Reading side-chain swaps in an antibody against a DUF2007 protein

The target is a DUF2007 domain-containing protein from a Candidatus Anoxychlamydiales bacterium, possibly just one domain of it: MSEIVCIKIFIDKLKAEICKDYLSKEGIVSYLNSDDCGGLEPQMAIHGVKLMVNEEDSKRALALISDLETN

The starting binder is an antibody Fv: VH: EVQLVESGGGVVQPGGSLRLSCAASGFTLRDYWMHWVRQAPGKGLEWVSVIGLSGSTTYYADSVKGRFSISRDDSKNSLYLQMNSLRTEDTALYYCAKEGVEIDDGSEIPGDFLDVWGQGTTVTVSS VL: QSVLTQPPSASGTPGQRVTISCSGSSSNIGRFSVNWYQQLPGTAPKLLIYSNSNRPSGVPDRFSGSKSGTSASLAISGLQSEDEADYYCAAWDSSNLYVFGGGTKLTVL

Predicted complex (target, then binder):
């Protein structure tokens, strides 16, 4: 089973969904993961949304996401 | 102290085999992609191979594909390069190198740069 | 076949500014970050610049990197005799290969 790795963390969930859709159009399966359930400190409770991909796609996915970050 | 130490180099005839080792200390090998890079005498750097975290994601330079095999043993904190069907053009100093990470919003994400290098082990292929 | 092109040599006098170019293609520098490595004579390479322009801890701010399109540049200001070394640019390529430039030998006159 291939490793799942985080390539970017988003504060804005909508931007994360846009990136996920872009990766899907490029043939890269990706996942959104948030571990913000139950956080007690307000600033620590905002953990962001992790964009995750299979390890074999990580270098290509990083390059594609880097293009979107400049916009 | 973060350190990489290569070993297993030597002199071998064309068609022979060698197994290189790279021992990591001061960090957990499991967390990083690992590379082999070589440098022929008086020449520039040539990338050889990389292995991902799972050990199943591997890539090779065209010049070594099918002859070299990269592997890792995270329980021994070590990286390996099995070199088969060696040729005179494989003569070089072989480095192992650790991929770095970047900090994004307080979290580590994969880098694409080699931040720690060993001192290398010499492989000489001659008849 | 994607090959990063660097001038084979560069030179300057102490205190001056020198730049080293690195030319690639849309499959490497055009898509991926450029990293720079310094290799002092008889030693292993050392990371000098990563992610186009970032300096690792311990690298003086007189070293700077930049990228435009499919080209990158390393600039060294306030040149010192200990900067005499070989310099390599590097990047991933969309073919899943990590590629180095041919290297630039910097001489401090």
């Amino acid at each position: 089973m291939s490793e799942i790795v985080c390539i970017k963390i988003f504060i804005d969930k909508l931007k994360a969904e846009i990136c996920k859709d872009y990766l899907s159009k490029e043939g890269i399966v990706s996942y959104l993961n948030s571990d913000d359930c139950g956080g007690l400190e307000p600033q620590m409770a905002i953990h962001g949304v992790k964009l995750m991909v299979n390890e074999e796609d990580s270098k290509r996915a990083l390059a594609l996401i880097s293009d979107l970050e400049t916009n | 102290e973060v350190q990489l130490v290569e070993s297993g180099g030597g002199v071998v005839q064309p068609g022979g085999s060698l197994r290189l080792s790279c021992a990591a200390s001061g960090f957990t090998l499991r967390d990083y992609w690992m590379h082999w890079v070589r440098q022929a005498p008086g020449k520039g750097l040539e990338w050889v191979s990389v292995i991902g975290l799972s050990g199943s994601t591997t890539y090779y330079a065209d010049s070594v594909k099918g002859r070299f095999s990269i592997s890792r043993d995270d329980s021994k904190n070590s990286l390996y390069l099995q070199m088969n069907s060696l040729r005179t053009e494989d003569t070089a100093l072989y480095y192992c190198a650790k991929e770095g990470v970047e900090i994004d919003d307080g979290s580590e994400i994969p880098g694409d740069f080699l931040d720690v290098w060993g001192q290398g082990t010499t492989v000489t292929v001659s008849s | 076949q994607s090959v990063l092109t660097q001038p084979p040599s560069a030179s300057g006098t102490p205190g001056q500014r020198v730049t080293i170019s690195c030319s690639g293609s849309s499959s490497n520098i055009g898509r991926f970050s450029v990293n720079w490595y310094q290799q002092l004579p008889g030693t292993a390479p050392k990371l000098l610049i990563y992610s186009n322009s970032n300096r690792p801890s311990g690298v003086p701010d007189r070293f700077s990197g930049s990228k435009s399109g499919t080209s990158a540049s390393l600039a060294i200001s306030g040149l010192q005799s200990e900067d005499e070394a070989d310099y390599y640019c590097a990047a991933w390529d969309s073919s899943n290969l990590y590629v180095f430039g041919g290297g630039t030998k910097l001489t401090v006159l």

Every structure and outcome described here comes from computational prediction, not measurement. Binder residues are marked HC for heavy chain or LC for light chain, and unmarked residues belong to the target. Numbering runs sequentially along each chain, without an antibody numbering scheme.

The site combines a helical stretch from E55 to A63 with nearby strand residues and the target's N-terminal loop. At the start, HC L53, HC S54 and HC T57 of CDR-H2 hydrogen bond to E55. HC W33, LC F32 and LC W92 lie against K59, which forms a salt bridge with HC E99, while CDR-H3 reaches across to I7, K8 and I9. Each mutant is compared with the parent sequence, meaning the best design so far.

What does HC W33→Y do in CDR-H1?

Prediction: The effect is negative. The tryptophan rests against both E55 and K59, and with tyrosine the complex cannot be modelled reliably. The smaller ring may cover these helix residues less well.

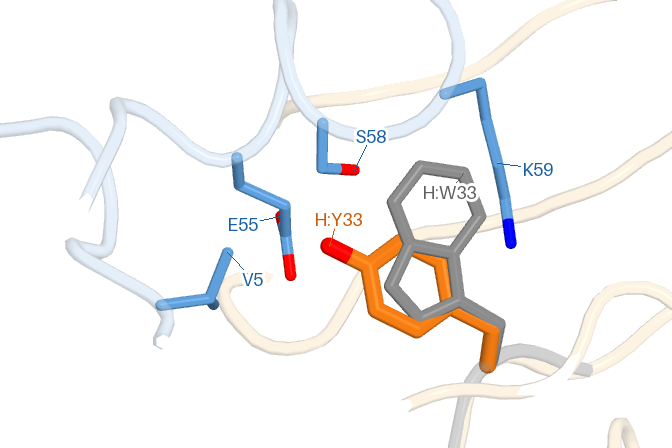
HC W33→Y overlaid on the parent's pose near V5, E55, S58 and K59, with the old side chain gray, the new one orange and target residues blue. Only one of the repeated predictions is pictured each time, with dashes for its possible hydrogen bonds; a bond that most other predictions lack is treated as absent in the text.

How does HC G52→F fare in CDR-H2?

Prediction: This swap has a negative effect. The glycine only grazes E55, and the mutant has no dependable binding pose. There is probably too little room here for a ring.

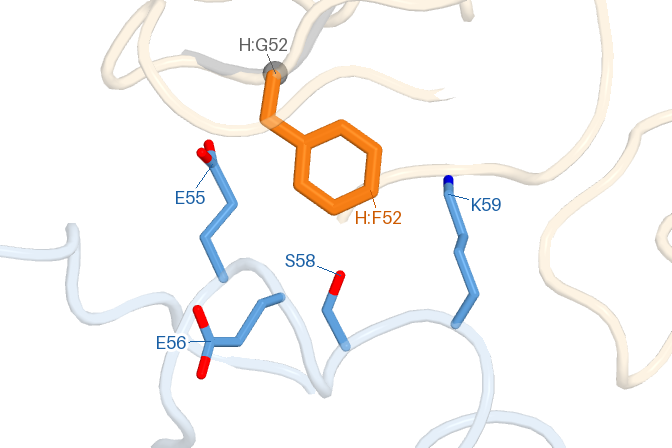
HC G52→F overlaid on the parent's pose, with E55, E56, S58 and K59.

What follows from HC T57→E in the same loop?

Prediction: The result is negative. Threonine hydrogen bonds to E55 and sits against E55 and E56. The mutant's placement is uncertain, but a glutamate would plausibly be repelled by these acidic neighbours.

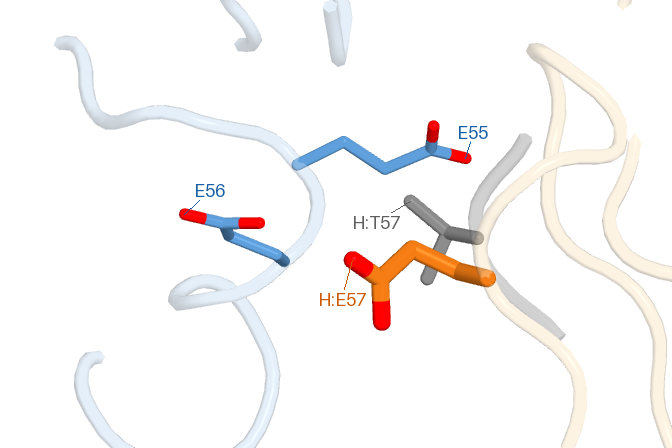
HC T57→E beside target E55 and E56.

What if HC D104→R reverses a charge in CDR-H3?

Prediction: The effect is about neutral, and the parent sequence stays. Aspartate forms a salt bridge with K8, which arginine cannot replace. This suggests that the bridge contributes little, although the mutant's own contacts are unresolved.

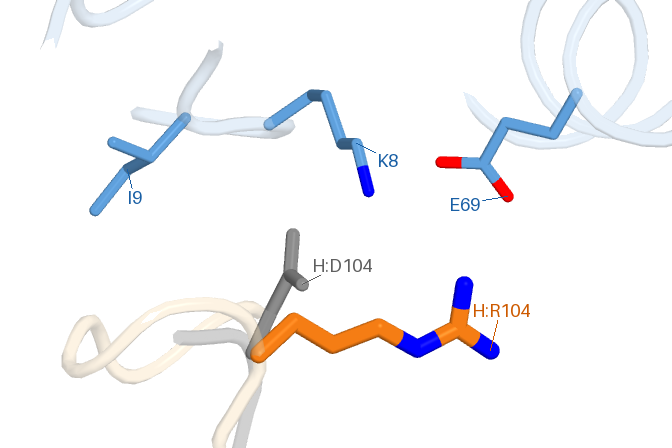
HC D104→R overlaid on the parent's pose, with K8, I9 and E69.

What happens when HC L53→K comes with LC R31→S?

Prediction: The effect is positive, and both swaps enter the parent sequence. Leucine lay against E3 and E55. Lysine keeps the E3 contact and the backbone hydrogen bond to E55, and its charge adds a salt bridge to E3. In CDR-L1, the serine only brushes A63, as the arginine did, while neighbouring LC F32 gains contact with R60. A basic residue suits this acidic patch, but neither swap can be credited alone.

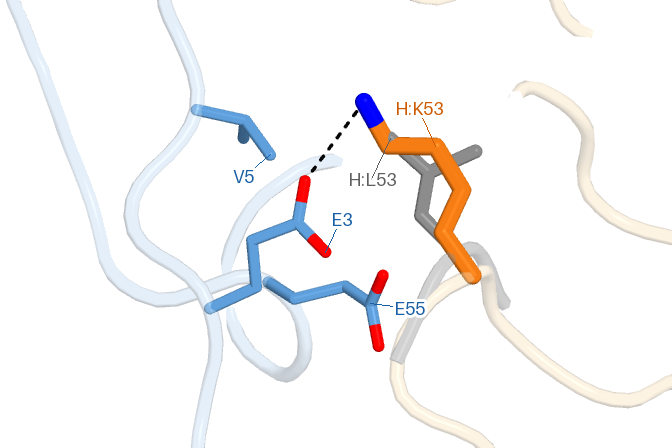
HC L53→K with target E3, V5 and E55.

How does the design respond to HC T57→A?

Prediction: There is little net change, so threonine stays. Its side-chain hydrogen bond to E55 and its E56 contact disappear, but alanine lies against E55 and bonds to it through the backbone. Elsewhere, HC W33, HC S54 and HC S56 gain contact with S58, E3 and S2, respectively, while HC K53 loses its hold on E3 and HC D104 loses a hydrogen bond to the I9 backbone. These shifts may cancel out.

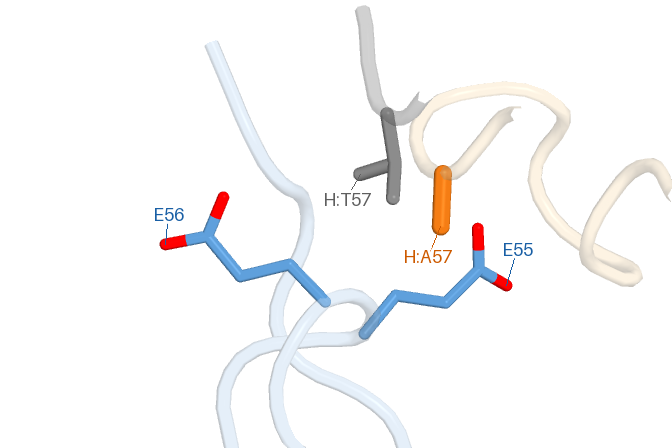
HC T57→A next to target E55 and E56.

What comes of LC F32→L in CDR-L1?

Prediction: A negative effect follows. Phenylalanine spans K59, R60 and A63 on the helix, and the mutant has no trustworthy pose. Since leucine is also hydrophobic, the ring's broad, flat shape may be what matters.

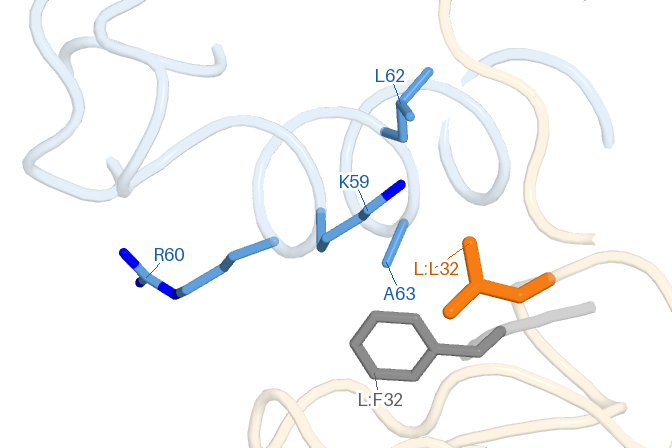
LC F32→L with target K59, R60, L62 and A63.

What do HC S54→D and HC G111→L do together?

Prediction: Their joint effect is negative. The serine hydrogen bonds to E55 through both side chain and backbone, and the glycine backbone bonds to K59. The mutant cannot be placed with confidence. Aspartate might repel E55, or leucine might crowd K59, and either could be responsible.

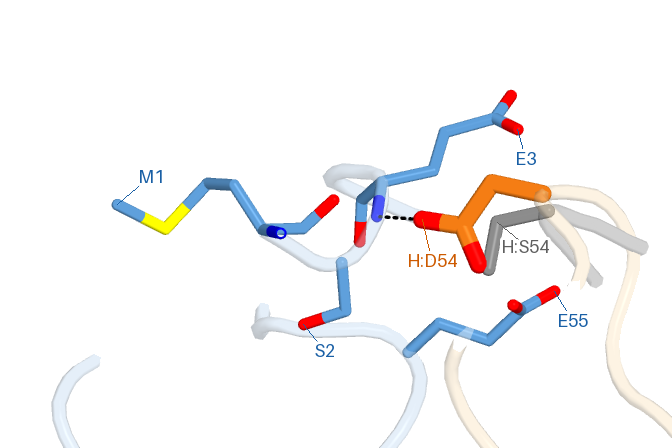
HC S54→D with target M1, S2, E3 and E55.

What about HC S56→Y combined with HC E108→W?

Prediction: This pair comes out negative. The serine barely reaches S2, and the glutamate barely reaches C6. Large rings could offer more surface, yet no reliable complex emerges. One or both may be too bulky for the loops, though the contacts leave the cause open.

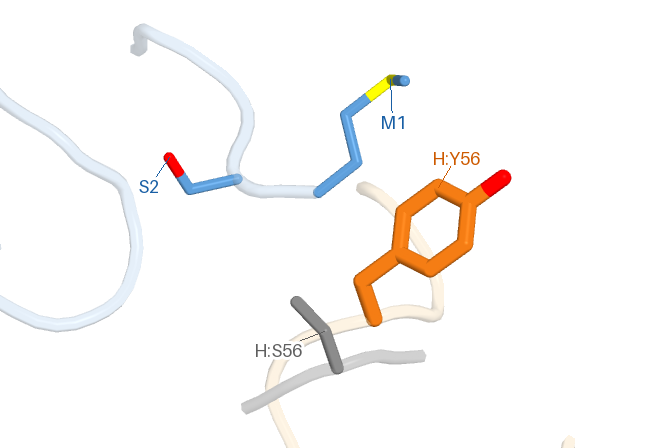
HC S56→Y near target M1 and S2.

How does HC S107→V fare in CDR-H3?

Prediction: The swap has a positive effect and joins the parent sequence. Serine only skimmed I9 and K50 in the parent, whereas valine nestles against C6 and I9. HC P110 also gains contact with V5. A small, branched hydrophobic side chain probably matches this nonpolar strand surface better than a hydroxyl does.

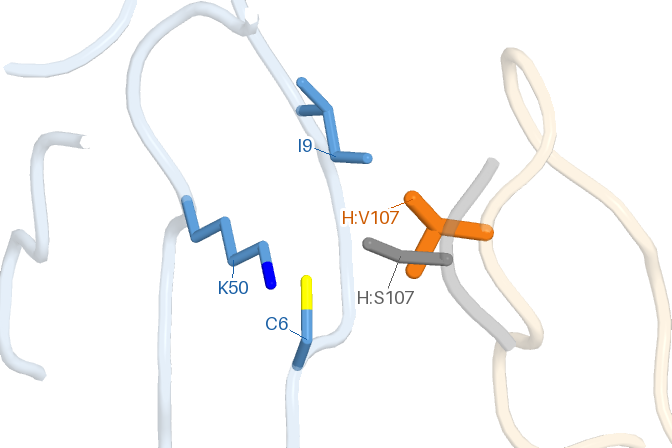
HC S107→V with target C6, I9 and K50.

What follows when HC K53→R accompanies HC T57→S?

Prediction: The effect is strongly negative. Arginine retains the E3 salt bridge and the backbone hydrogen bond to E55, but loses lysine's close fit against E3. Serine hardly meets E55 or E56, giving up threonine's hydrogen bond and packing. HC W33 gains a hydrogen bond to E55 and HC S54 gains contact with E3, apparently without compensating. These conservative swaps may loosen CDR-H2, though their shares cannot be separated.

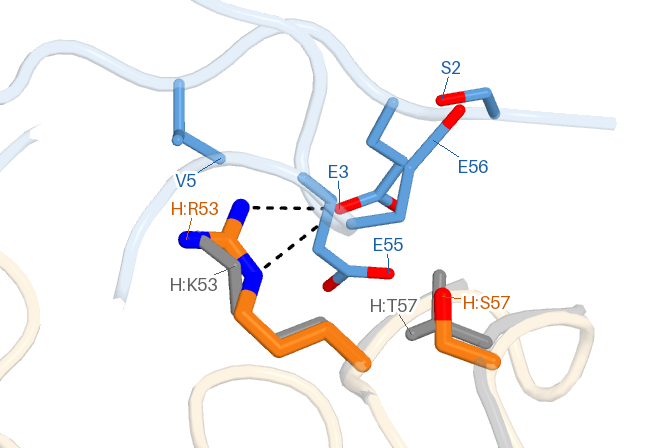
HC K53→R and HC T57→S with target S2, E3, V5, E55 and E56.

What does HC P110→T do in CDR-H3?

Prediction: The outcome is negative. Proline rests on V5 and L62, between strand and helix. Threonine keeps the L62 contact and hydrogen bonds to the C6 backbone through both its backbone and its side chain, while HC I109 gains contact with K8. Losing the V5 packing, or proline's rigidity, may cost more than the new bonds return.

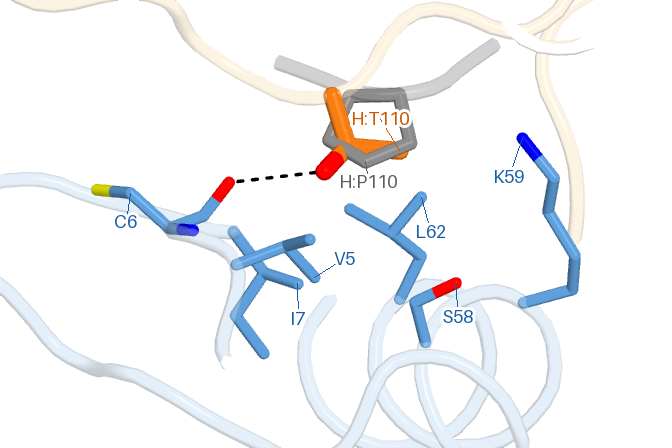
HC P110→T with target V5, C6, I7, S58, K59 and L62.

How does HC S56→D affect the design?

Prediction: It is roughly neutral and is not carried forward. Serine's faint contact with S2 gives way to a hydrogen bond with the M1 backbone, and HC W33 gains one to E55. A bond to a potentially mobile chain end may be worth little.

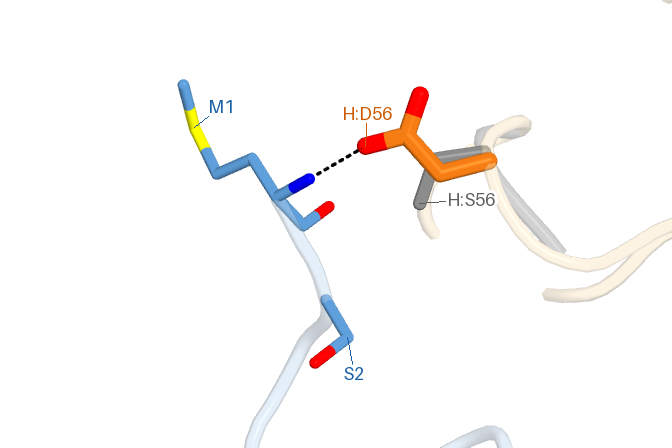
HC S56→D near target M1 and S2.

What happens with HC G52→H?

Prediction: A large negative effect results. Glycine makes only glancing contact with E55, and the histidine mutant has no convincing pose. Taken with the phenylalanine result, this suggests that the position needs glycine's small size or backbone freedom.

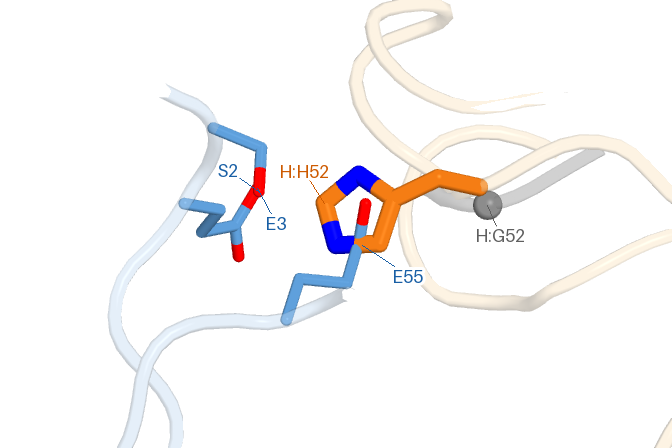
HC G52→H overlaid on the parent's pose, with S2, E3 and E55.

What comes of HC G55→E in CDR-H2?

Prediction: The effect is positive, so the swap is kept. Neither the glycine nor the new glutamate touches the target consistently. Elsewhere, HC T57 gains packing against target E55, HC P110 against S58 and HC D112 against K59. Meanwhile, HC K53 loses its salt bridge to E3, and HC S54 loses its side-chain hydrogen bond to target E55. The loop may settle differently, but the contacts do not clearly explain the gain.

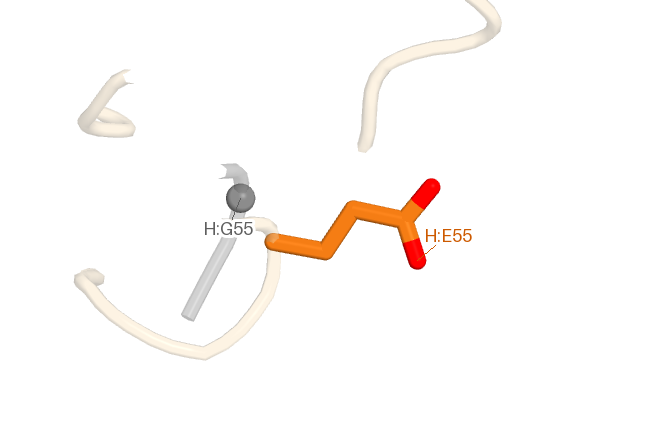
HC G55→E, with no target residue close enough to be drawn.

The best design overall carries HC L53→K, HC G55→E, HC S107→V and LC R31→S: VH: EVQLVESGGGVVQPGGSLRLSCAASGFTLRDYWMHWVRQAPGKGLEWVSVIGKSESTTYYADSVKGRFSISRDDSKNSLYLQMNSLRTEDTALYYCAKEGVEIDDGVEIPGDFLDVWGQGTTVTVSS VL: QSVLTQPPSASGTPGQRVTISCSGSSSNIGSFSVNWYQQLPGTAPKLLIYSNSNRPSGVPDRFSGSKSGTSASLAISGLQSEDEADYYCAAWDSSNLYVFGGGTKLTVL

It is predicted to be far better than the starting design, with moderate confidence in its modelled interface.

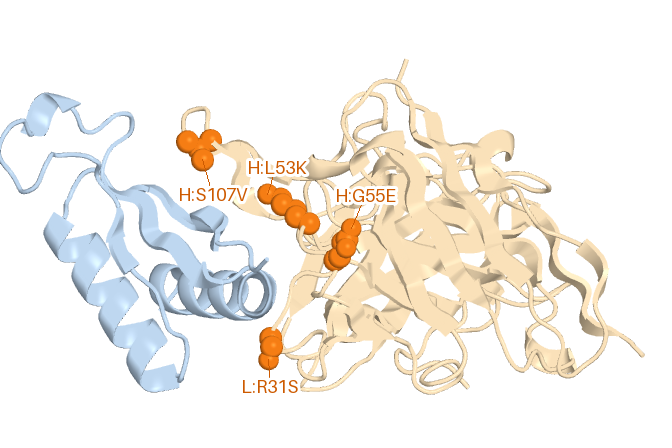
The final complex, with the target pale blue, the binder pale orange and side chains that differ from the start as orange spheres.

Against this target, the predictions favor a binder that surrounds K59 with broad aromatic rings at HC W33, LC F32 and LC W92. An acidic partner at HC E99 and a backbone hydrogen bond from HC G111 complete that arrangement, though among these positions only HC W33 and LC F32 were varied alone. Along the strand from V5 to I9, the favored side chains are nonpolar: HC V107, HC I109 and the rigid HC P110.

Around the target's acidic E3, E55 and E56, the predictions favor a CDR-H2 that keeps HC G52 and offers hydrogen bonds from HC K53, HC S54 and HC T57, where alanine is also tolerated. In the final model, HC K53 lies against E3 while HC R30 supplies the salt bridge. Glutamate is favored at HC position 55, away from direct contact, but disfavored at HC position 57, which faces the acidic residues.

The predictions also argue against rings at HC position 52, smaller replacements for HC W33 or LC F32, and trading the packing of HC P110 for hydrogen bonds. They disfavor HC K53→R with HC T57→S, HC S54→D with HC G111→L, and HC S56→Y with HC E108→W, each judged only as a pair.